The binder, an antibody Fv, covered a largely helical surface on a DUF2508 family protein from Lacticaseibacillus saniviri. Its heavy chain (HC) lay over an acidic stretch formed by the target's E19, E22 and E23, while its light chain (LC) met a more hydrophobic patch around L30, L34 and M38. All complexes were modeled, so every structure and binding outcome here is a prediction and not a measurement.

Target sequence: MFGRTKHQLKTQADQQLLEDIEEARLQIRLKRDLMTQMTDTDEQLKMSLLIQQGIFNFLYHQARVRQVSPKQVAAITAQRMNRDY

Starting design: VH: DVQLQESGPSLVKPSQTLSLTCSVTGDSSDFFRLSWIRKFPGNRLEYMGYVNRFGITNYNPSLKSRISITRDTSKNQYYLDLNSVTTEDTATYYCANNYAFYWGQGTLVTVSA VL: DIVLTQSPATLSVTPGNSVSLSCRASQSIEFLLHWYQQKSHESPRLLIKAALILESGIPSRFSGSGSGTDFTLSINSVETEDFGMYFCQQSESYPLTFGGGTKLEIK

In silico complex, binder last:
């Protein structure tokens, strides 16, 4: 922390945010695939999926508010969302 | 389809740095993280860590001071450096994607005087 | 770290019979348990994702069940090509961890 500029700290924070968005997308995809394999809806899995979708939406909103690189955010969203929905 | 191929020396002396390369080819559109995993004699598997496309790393705490995972984006290559090796680091080393769903073929590295 | 305990360590079976392999997690990993086959001198091959999902190209005699802490890989009517090592792996948290393996061998 000491010895770093405000720009370096923001860059690191933005990169961590993008990592968290990617993790949320991977979790959403895996949980959706799992739900297609089940004959009965598991309510705990259904809630877990809704939580992950909420996390993704929150993180995506944070990326817009914090002016994270729009090109990187758009590329992640376009590629992953086309696969997922 | 994505293809992963490890390369590097098969023999390393104790106290040296083990350095491996993973080359990634094919369709890498879902490829977000590059992981390194090793298999010891006796079939024990150890997850070593990953680097993502932004350069963020996550290392197994068991290796934290000795491991470095990096990427050369221009070559689509990933590197493992393991410092101060001992004979206990003898293993087959694999690179793998995201959750380790797809693995390279592996490369045996022997650490011996 | 999440510990995965596989049992049995070795399982001897006559081809044509069915077997079940166990993997238990030290804490709940929901469905984030994956199964791999590894034959001698080969890399691990993904069989089952997320406890239940059969990977494309894997024969339907393989199936997975379980959630939380107890997981089972089942092989219905074992074939000679199925002999080898089987590993479970969790992706709930990093570091990713693996079970100790079950060796499936001919009886």
């Amino acid at each position: 922390m000491f010895g770093r500029t405000k720009h370096q700290l923001k860059t690191q924070a933005d990169q961590q945010l993008l990592e968290d968005i990617e993790e949320a997308r991977l979790q959403i995809r895996l949980k959706r695939d799992l739900m297609t394999q089940m004959t009965d809806t598991d309510e705990q899995l259904k809630m877990s999926l809704l939580i992950q979708q909420g996390i993704f939406n929150f993180l995506y909103h944070q990326a817009r508010v914090r002016q994270v690189s729009p090109k990187q955010v758009a590329a992640i969203t376009a590629q992953r969302m086309n696969r997922d929905y | 389809d994505v293809q992963l191929q490890e390369s590097g020396p098969s023999l390393v002396k104790p106290s040296q740095t083990l350095s491996l390369t993973c080359s990634v080819t094919g369709d890498s559109s879902d490829f977000f993280r590059l992981s390194w995993i090793r298999k010891f004699p006796g079939n024990r598997l150890e997850y070593m860590g990953y680097v993502n496309r932004f350069g963020i790393t996550n290392y197994n705490p068991s290796l934290k001071s000795r491991i470095s995972i990096t990427r050369d984006t221009s070559k689509n290559q990933y590197y493992l450096d393991l410092n101060s090796v001992t004979t206990e680091d003898t293993a087959t080393y694999y690179c793998a994607n995201n959750y380790a769903f797809y693995w390279g073929q592996g490369t045996l590295v022997t650490v011996s005087a | 770290d999440i510990v995965l305990t596989q049992s049995p360590a070795t399982l001897s079976v006559t081809p044509g019979n069915s077997v079940s392999l166990s993997c238990r997690a030290s804490q709940s990993i929901e469905f984030l348990l994956h199964w791999y086959q590894q034959k001698s001198h080969e890399s691990p091959r993904l069989l089952i994702k997320a406890a239940l999902i059969l990977e494309s190209g894997i024969p339907s005699r393989f199936s997975g069940s379980g959630s939380g802490t107890d997981f089972t890989l089942s092989i219905n009517s074992v074939e000679t090509e199925d002999f080898g090592m089987y590993f479970c792996q969790q992706s709930e948290s990093y570091p990713l961890t693996f079970g100790g393996g079950t060796k499936l061998e001919i009886k």

Residues are numbered sequentially along each chain, not by an antibody scheme. Binder residues are marked HC or LC, and unmarked residues belong to the target. Each mutant was compared with the parent, the best design up to that point.

## Mutant 1

HC R33→Q removed salt bridges to E19 and E23, and LC F31→T replaced a ring resting on L34 and M38. Predicted affinity decreased sharply. No reliable pose emerged, plausibly because charge pairing and hydrophobic cover were lost together.

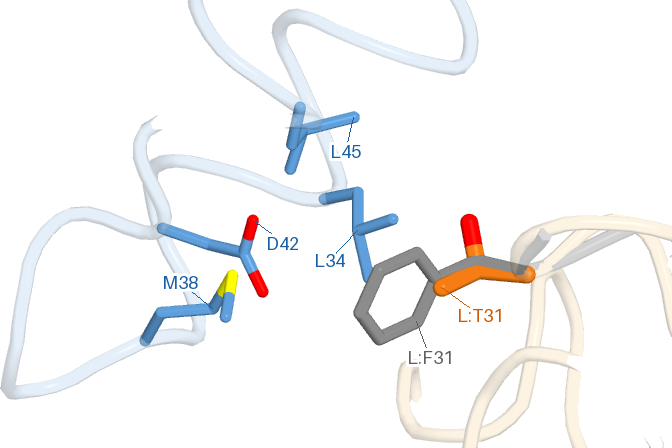
LC F31→T laid onto the parent's pose near L34 and M38, with the old side chain gray, the new one orange and target residues blue. In every panel, a dashed line is a polar contact in that particular model; a bond that most other predictions lack is treated as absent in the text.

## Mutant 2

HC N52→K replaced a hydrogen-bond partner of E19, while LC I53→V shortened a side chain lying against D33, L34 and Q37. The mutant ranked far lower and could not be placed with confidence. Despite its complementary charge, lysine may have been too long for the site.

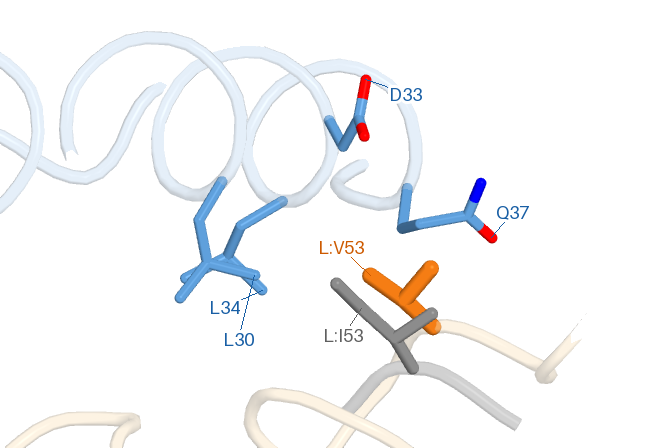
LC I53→V beside D33, L34 and Q37.

## Mutant 3

LC F31→L and LC L52→P altered two residues touching L34, the first of which also reached M38. Predicted affinity decreased. The pose was uncertain, but leucine offers less surface than phenylalanine, and proline could have distorted its loop.

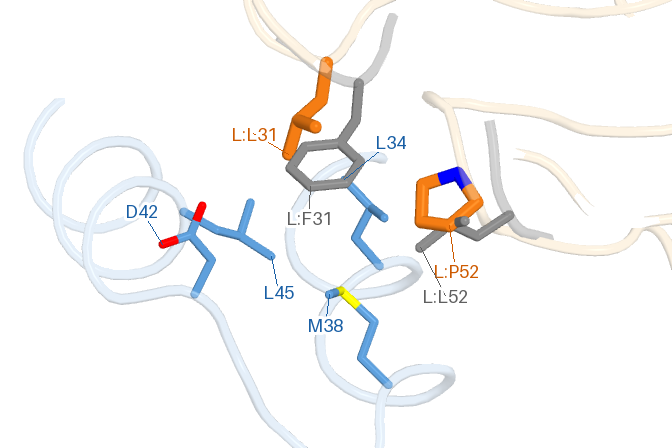
LC F31→L and LC L52→P near L34 and M38.

## Mutant 4

HC I56→S removed packing against Q15. HC Y99→R replaced a tyrosine that hydrogen-bonded to E23 and Q27 and leaned on L26. This mutant ranked much lower, with no dependable pose. Both changes gave up hydrophobic surface, a possible cause.

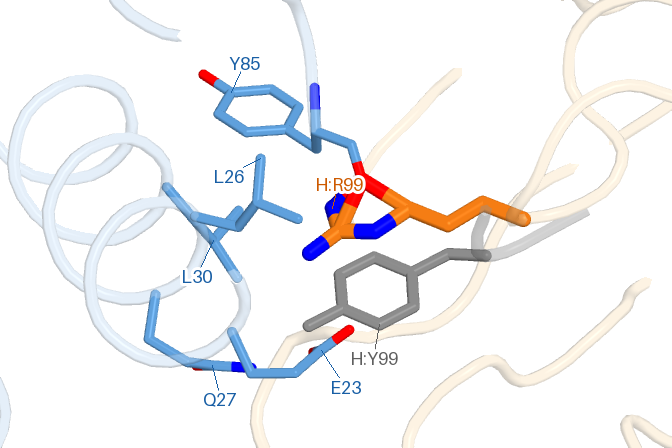
HC Y99→R among E23, L26 and Q27.

## Mutant 5

HC R53→K exchanged the salt-bridge partner of E22, and LC A50→L enlarged a residue facing L30 and L34. Predicted affinity was essentially unchanged, and the parent was retained. Lysine kept the salt bridge and leucine touched the same two residues, suggesting that both sites had some latitude.

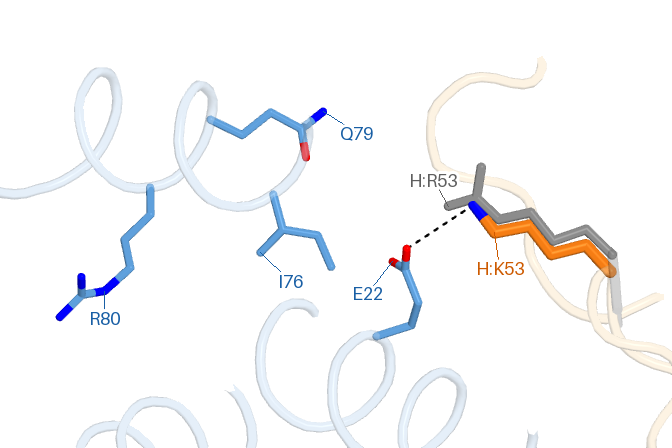
HC R53→K beside E22.

## Mutant 6

HC Y99→D and LC I53→K put charges where tyrosine had met E23, L26 and Q27 and isoleucine had met D33, L34 and Q37. The result ranked lower. Its geometry was unresolved, though aspartate near E23 would be expected to suffer repulsion.

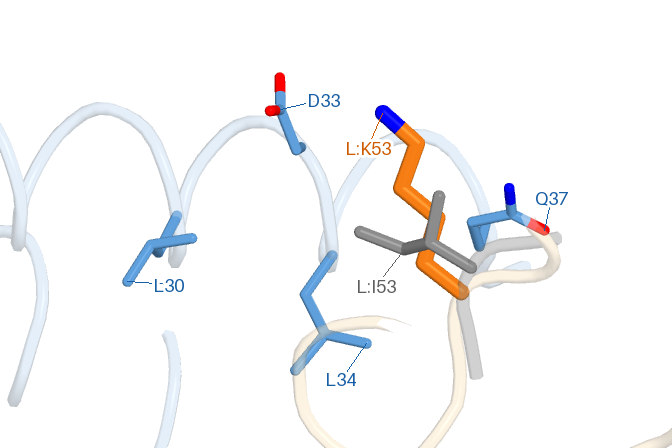
LC I53→K near D33, L34 and Q37.

## Mutant 7

HC R33→Y removed the charge paired with E19 and E23, and HC F54→H altered a ring contacting L18, Q72 and I76. Predicted affinity decreased, and no convincing pose was found. Either the lost salt bridges or the smaller, more polar ring could have been responsible.

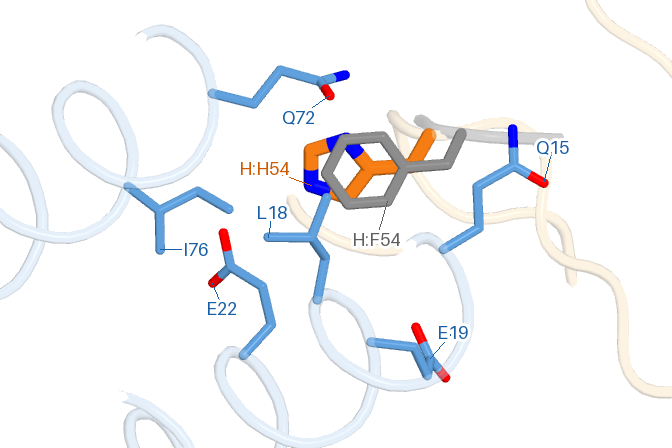
HC F54→H laid onto the parent's pose near L18, Q72 and I76.

## Mutant 8

HC Y50→S replaced a tyrosine hydrogen-bonded to E19, and LC F31→W enlarged the ring on L34 and M38. The mutant ranked about level with the parent and was not kept. Serine made no lasting contact, whereas tryptophan additionally reached D42, Q44 and L45, and LC E30 paired with K31. The gains may have offset the loss.

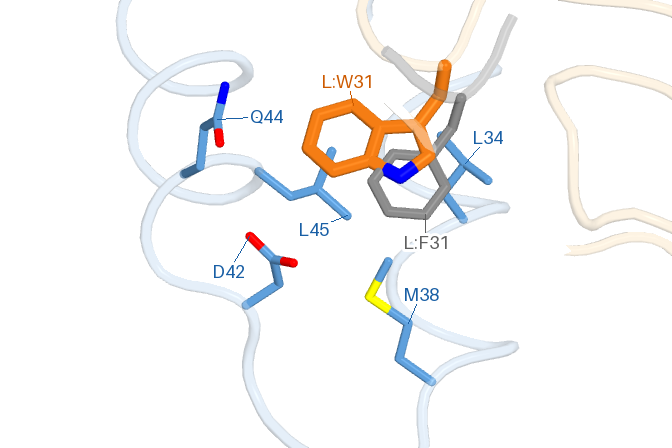
LC F31→W among L34, M38, D42, Q44 and L45.

## Mutant 9

HC I56→Q changed the residue packed against Q15, and LC S91→A changed one with no consistent target contact. A large decrease in predicted affinity followed. Without a trustworthy pose the cause stayed unclear, although HC position 56 may prefer a nonpolar side chain.

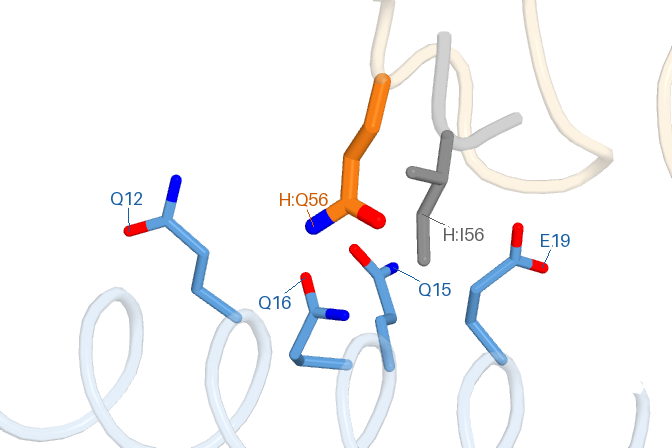
HC I56→Q near Q15, Q16 and E19.

## Mutant 10

HC I56→V trimmed the side chain on Q15, and LC L52→Q made a neighbor of L34 polar. Predicted affinity increased, and this mutant became the parent. Valine touched both Q15 and Q16, while glutamine still met L34. HC F54 gained a backbone hydrogen bond to Q15 and packing on E22, and HC Y99 packed against E23. The smaller valine may have let the HC settle closer, though neither change was tested alone.

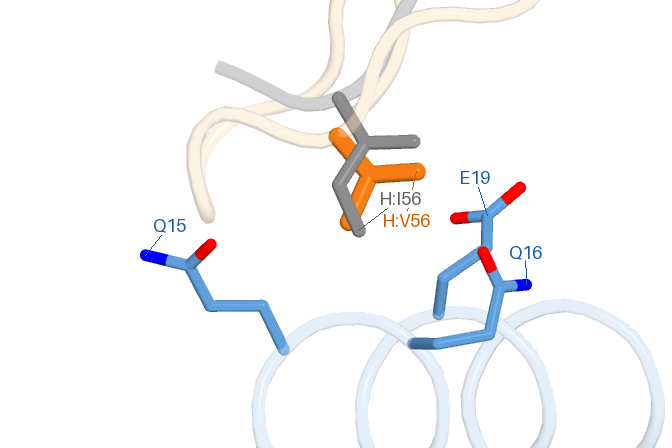
HC I56→V beside Q15 and Q16.

## Mutant 11

HC R33→Y and HC Y50→N replaced two partners of E19, the arginine having also paired with E23. The mutant ranked far below the parent and lacked a credible pose. Stripping two contacts from one glutamate probably undermined the hold on the acidic stretch.

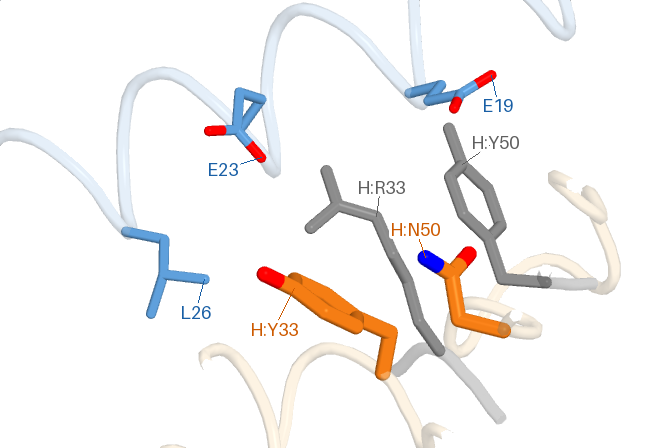
HC R33→Y and HC Y50→N near E19 and E23.

## Mutant 12

HC V56→I restored the starting residue beside Q15 and Q16, while HC Y99→V removed the ring contacting E23 and L26. Predicted affinity decreased greatly, and the pose became uncertain. Since isoleucine had been accommodated earlier, the missing tyrosine was the likelier cause.

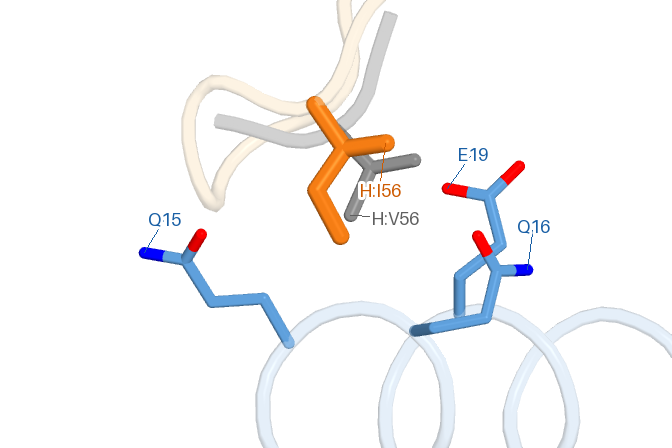
HC V56→I near Q15 and Q16.

## Mutant 13

HC Y99→V, again at E23 and L26, was combined with LC I53→V at D33, L34 and Q37. This pair ranked much lower, with no secure placement. Valine could supply neither tyrosine's hydrogen bond nor isoleucine's reach, and either deficit may have mattered.

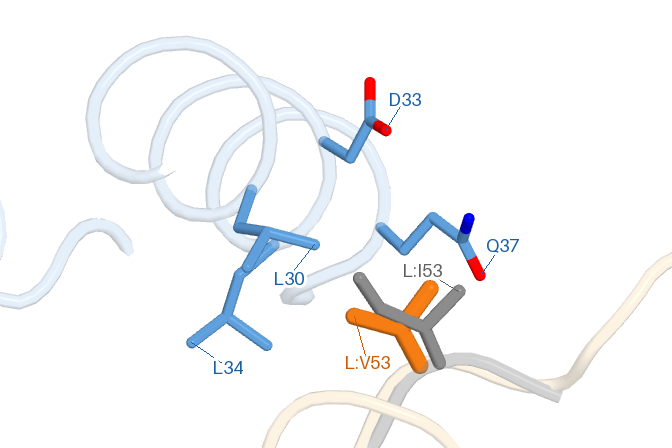
LC I53→V next to D33, L34 and Q37.

## Mutant 14

HC N52→S shortened a hydrogen-bond partner of E19. HC F54→Y added a hydroxyl to the ring lying on L18, E19, E22, Q72 and I76. The mutant ranked higher, and both changes were carried forward. Serine kept the bond to E19, while tyrosine shifted toward Q15 and hydrogen-bonded to E22. HC R33 also packed on E19, although HC S29 lost a backbone bond to Q79. The added bond to E22 plausibly helped, but serine may have shared the credit.

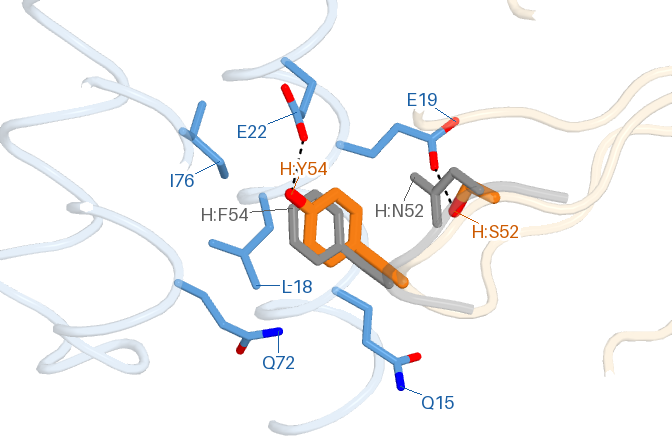
HC F54→Y and HC N52→S around Q15, L18, E19 and E22.

## Mutant 15

HC F32→S removed a ring from E22 and L26, and HC S52→K replaced the small residue bonded to E19. Predicted affinity decreased steeply. No firm pose remained to inspect, but lost packing and crowding by lysine were both possible.

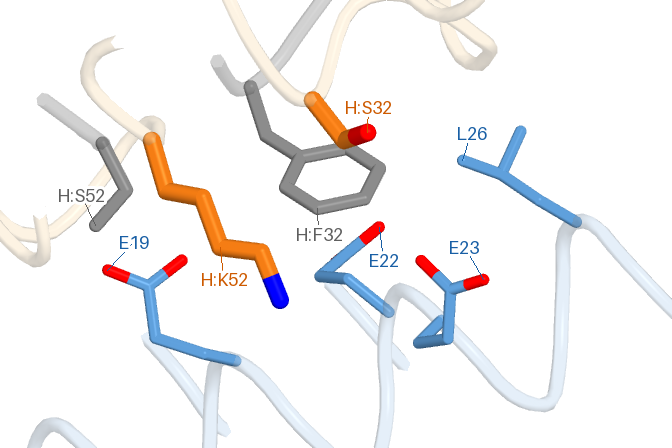
HC F32→S and HC S52→K near E19, E22 and L26.

## Mutant 16

HC N97→R lengthened a residue that only grazed Y85, and LC F31→M replaced the ring on L34, M38 and L45. The ranking hardly moved, so the parent stood. Arginine formed a salt bridge with D84, but methionine touched only L34, and HC D30 lost its pairing with R83. These effects seem to have canceled.

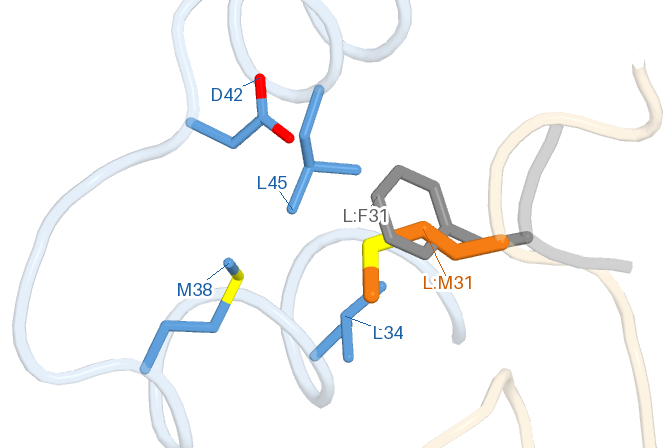
LC F31→M near L34, M38 and L45.

## Mutant 17

HC Y54→A removed the ring spanning Q15, L18, E19 and E22, and HC Y99→R replaced the one spanning E23, L26, Q27 and L30. Predicted affinity decreased markedly. Alanine merely brushed the helix, and arginine made only a salt bridge with E23, which apparently could not make up for the packing and hydrogen bonds of two tyrosines.

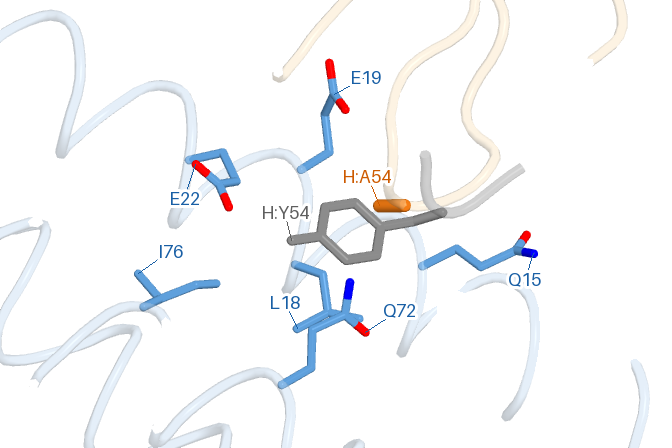
HC Y54→A facing Q15, L18, E19 and E22.

## Mutant 18

HC D30→W replaced an aspartate that paired with R83 and bonded to the backbone of D84, yet lay close to that residue's like charge. LC E30→D shortened a partner of K31 and S48. The mutant ranked higher and became the parent. Tryptophan packed against R83 and Y85, and the new aspartate kept both LC contacts. LC F31 and LC S67 reached Q44, while HC Y99 lost its bond to Q27. Relief of repulsion and added aromatic packing may explain the gain, though the changes were not separated.

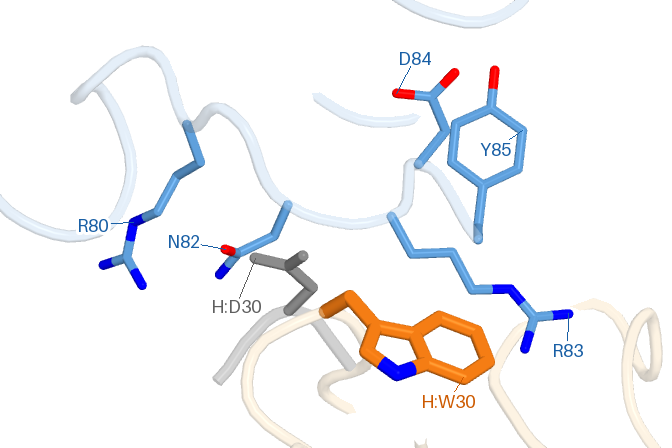
HC D30→W beside R83, D84 and Y85.

## The resulting design

Mutant 18 was the best design overall, ranking far above the start with a confidently modeled interface. It carried HC D30→W, HC N52→S, HC F54→Y, HC I56→V, LC E30→D and LC L52→Q.

Final design: VH: DVQLQESGPSLVKPSQTLSLTCSVTGDSSWFFRLSWIRKFPGNRLEYMGYVSRYGVTNYNPSLKSRISITRDTSKNQYYLDLNSVTTEDTATYYCANNYAFYWGQGTLVTVSA VL: DIVLTQSPATLSVTPGNSVSLSCRASQSIDFLLHWYQQKSHESPRLLIKAAQILESGIPSRFSGSGSGTDFTLSINSVETEDFGMYFCQQSESYPLTFGGGTKLEIK

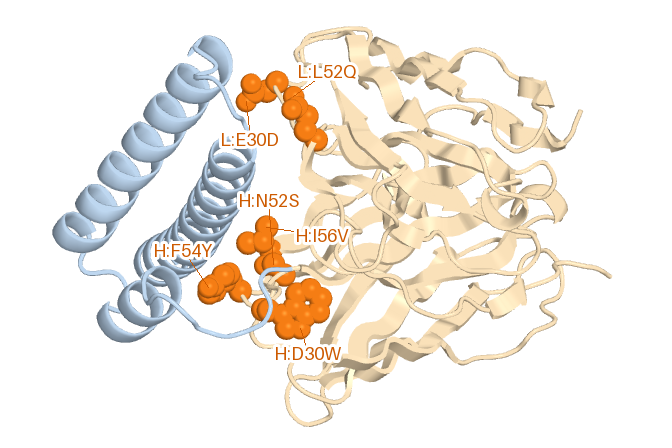
The final complex, with the target pale blue, the binder pale orange and side chains that differ from the start as orange spheres.

Because changes came in pairs, single-position preferences remained inferences. At the acidic stretch, the predictions favored positive charge at HC 33 and HC 53, a small hydrogen-bonding residue at HC 52, and tyrosines at HC 54 and HC 99 that both packed on the helix and bonded to its glutamates. They also favored an aromatic at HC 32 over L26, a compact nonpolar residue at HC 56, and tryptophan at HC 30 against R83 and Y85. On the LC, they favored an acid at position 30 for K31, a large hydrophobic residue at 31, and isoleucine at 53 over L34.

The predictions argued against neutralizing HC R33, placing lysine at HC 52, making HC 56 polar or replacing HC Y99. A new salt bridge appeared to be a poor trade for a ring that already supplied both packing and hydrogen bonds.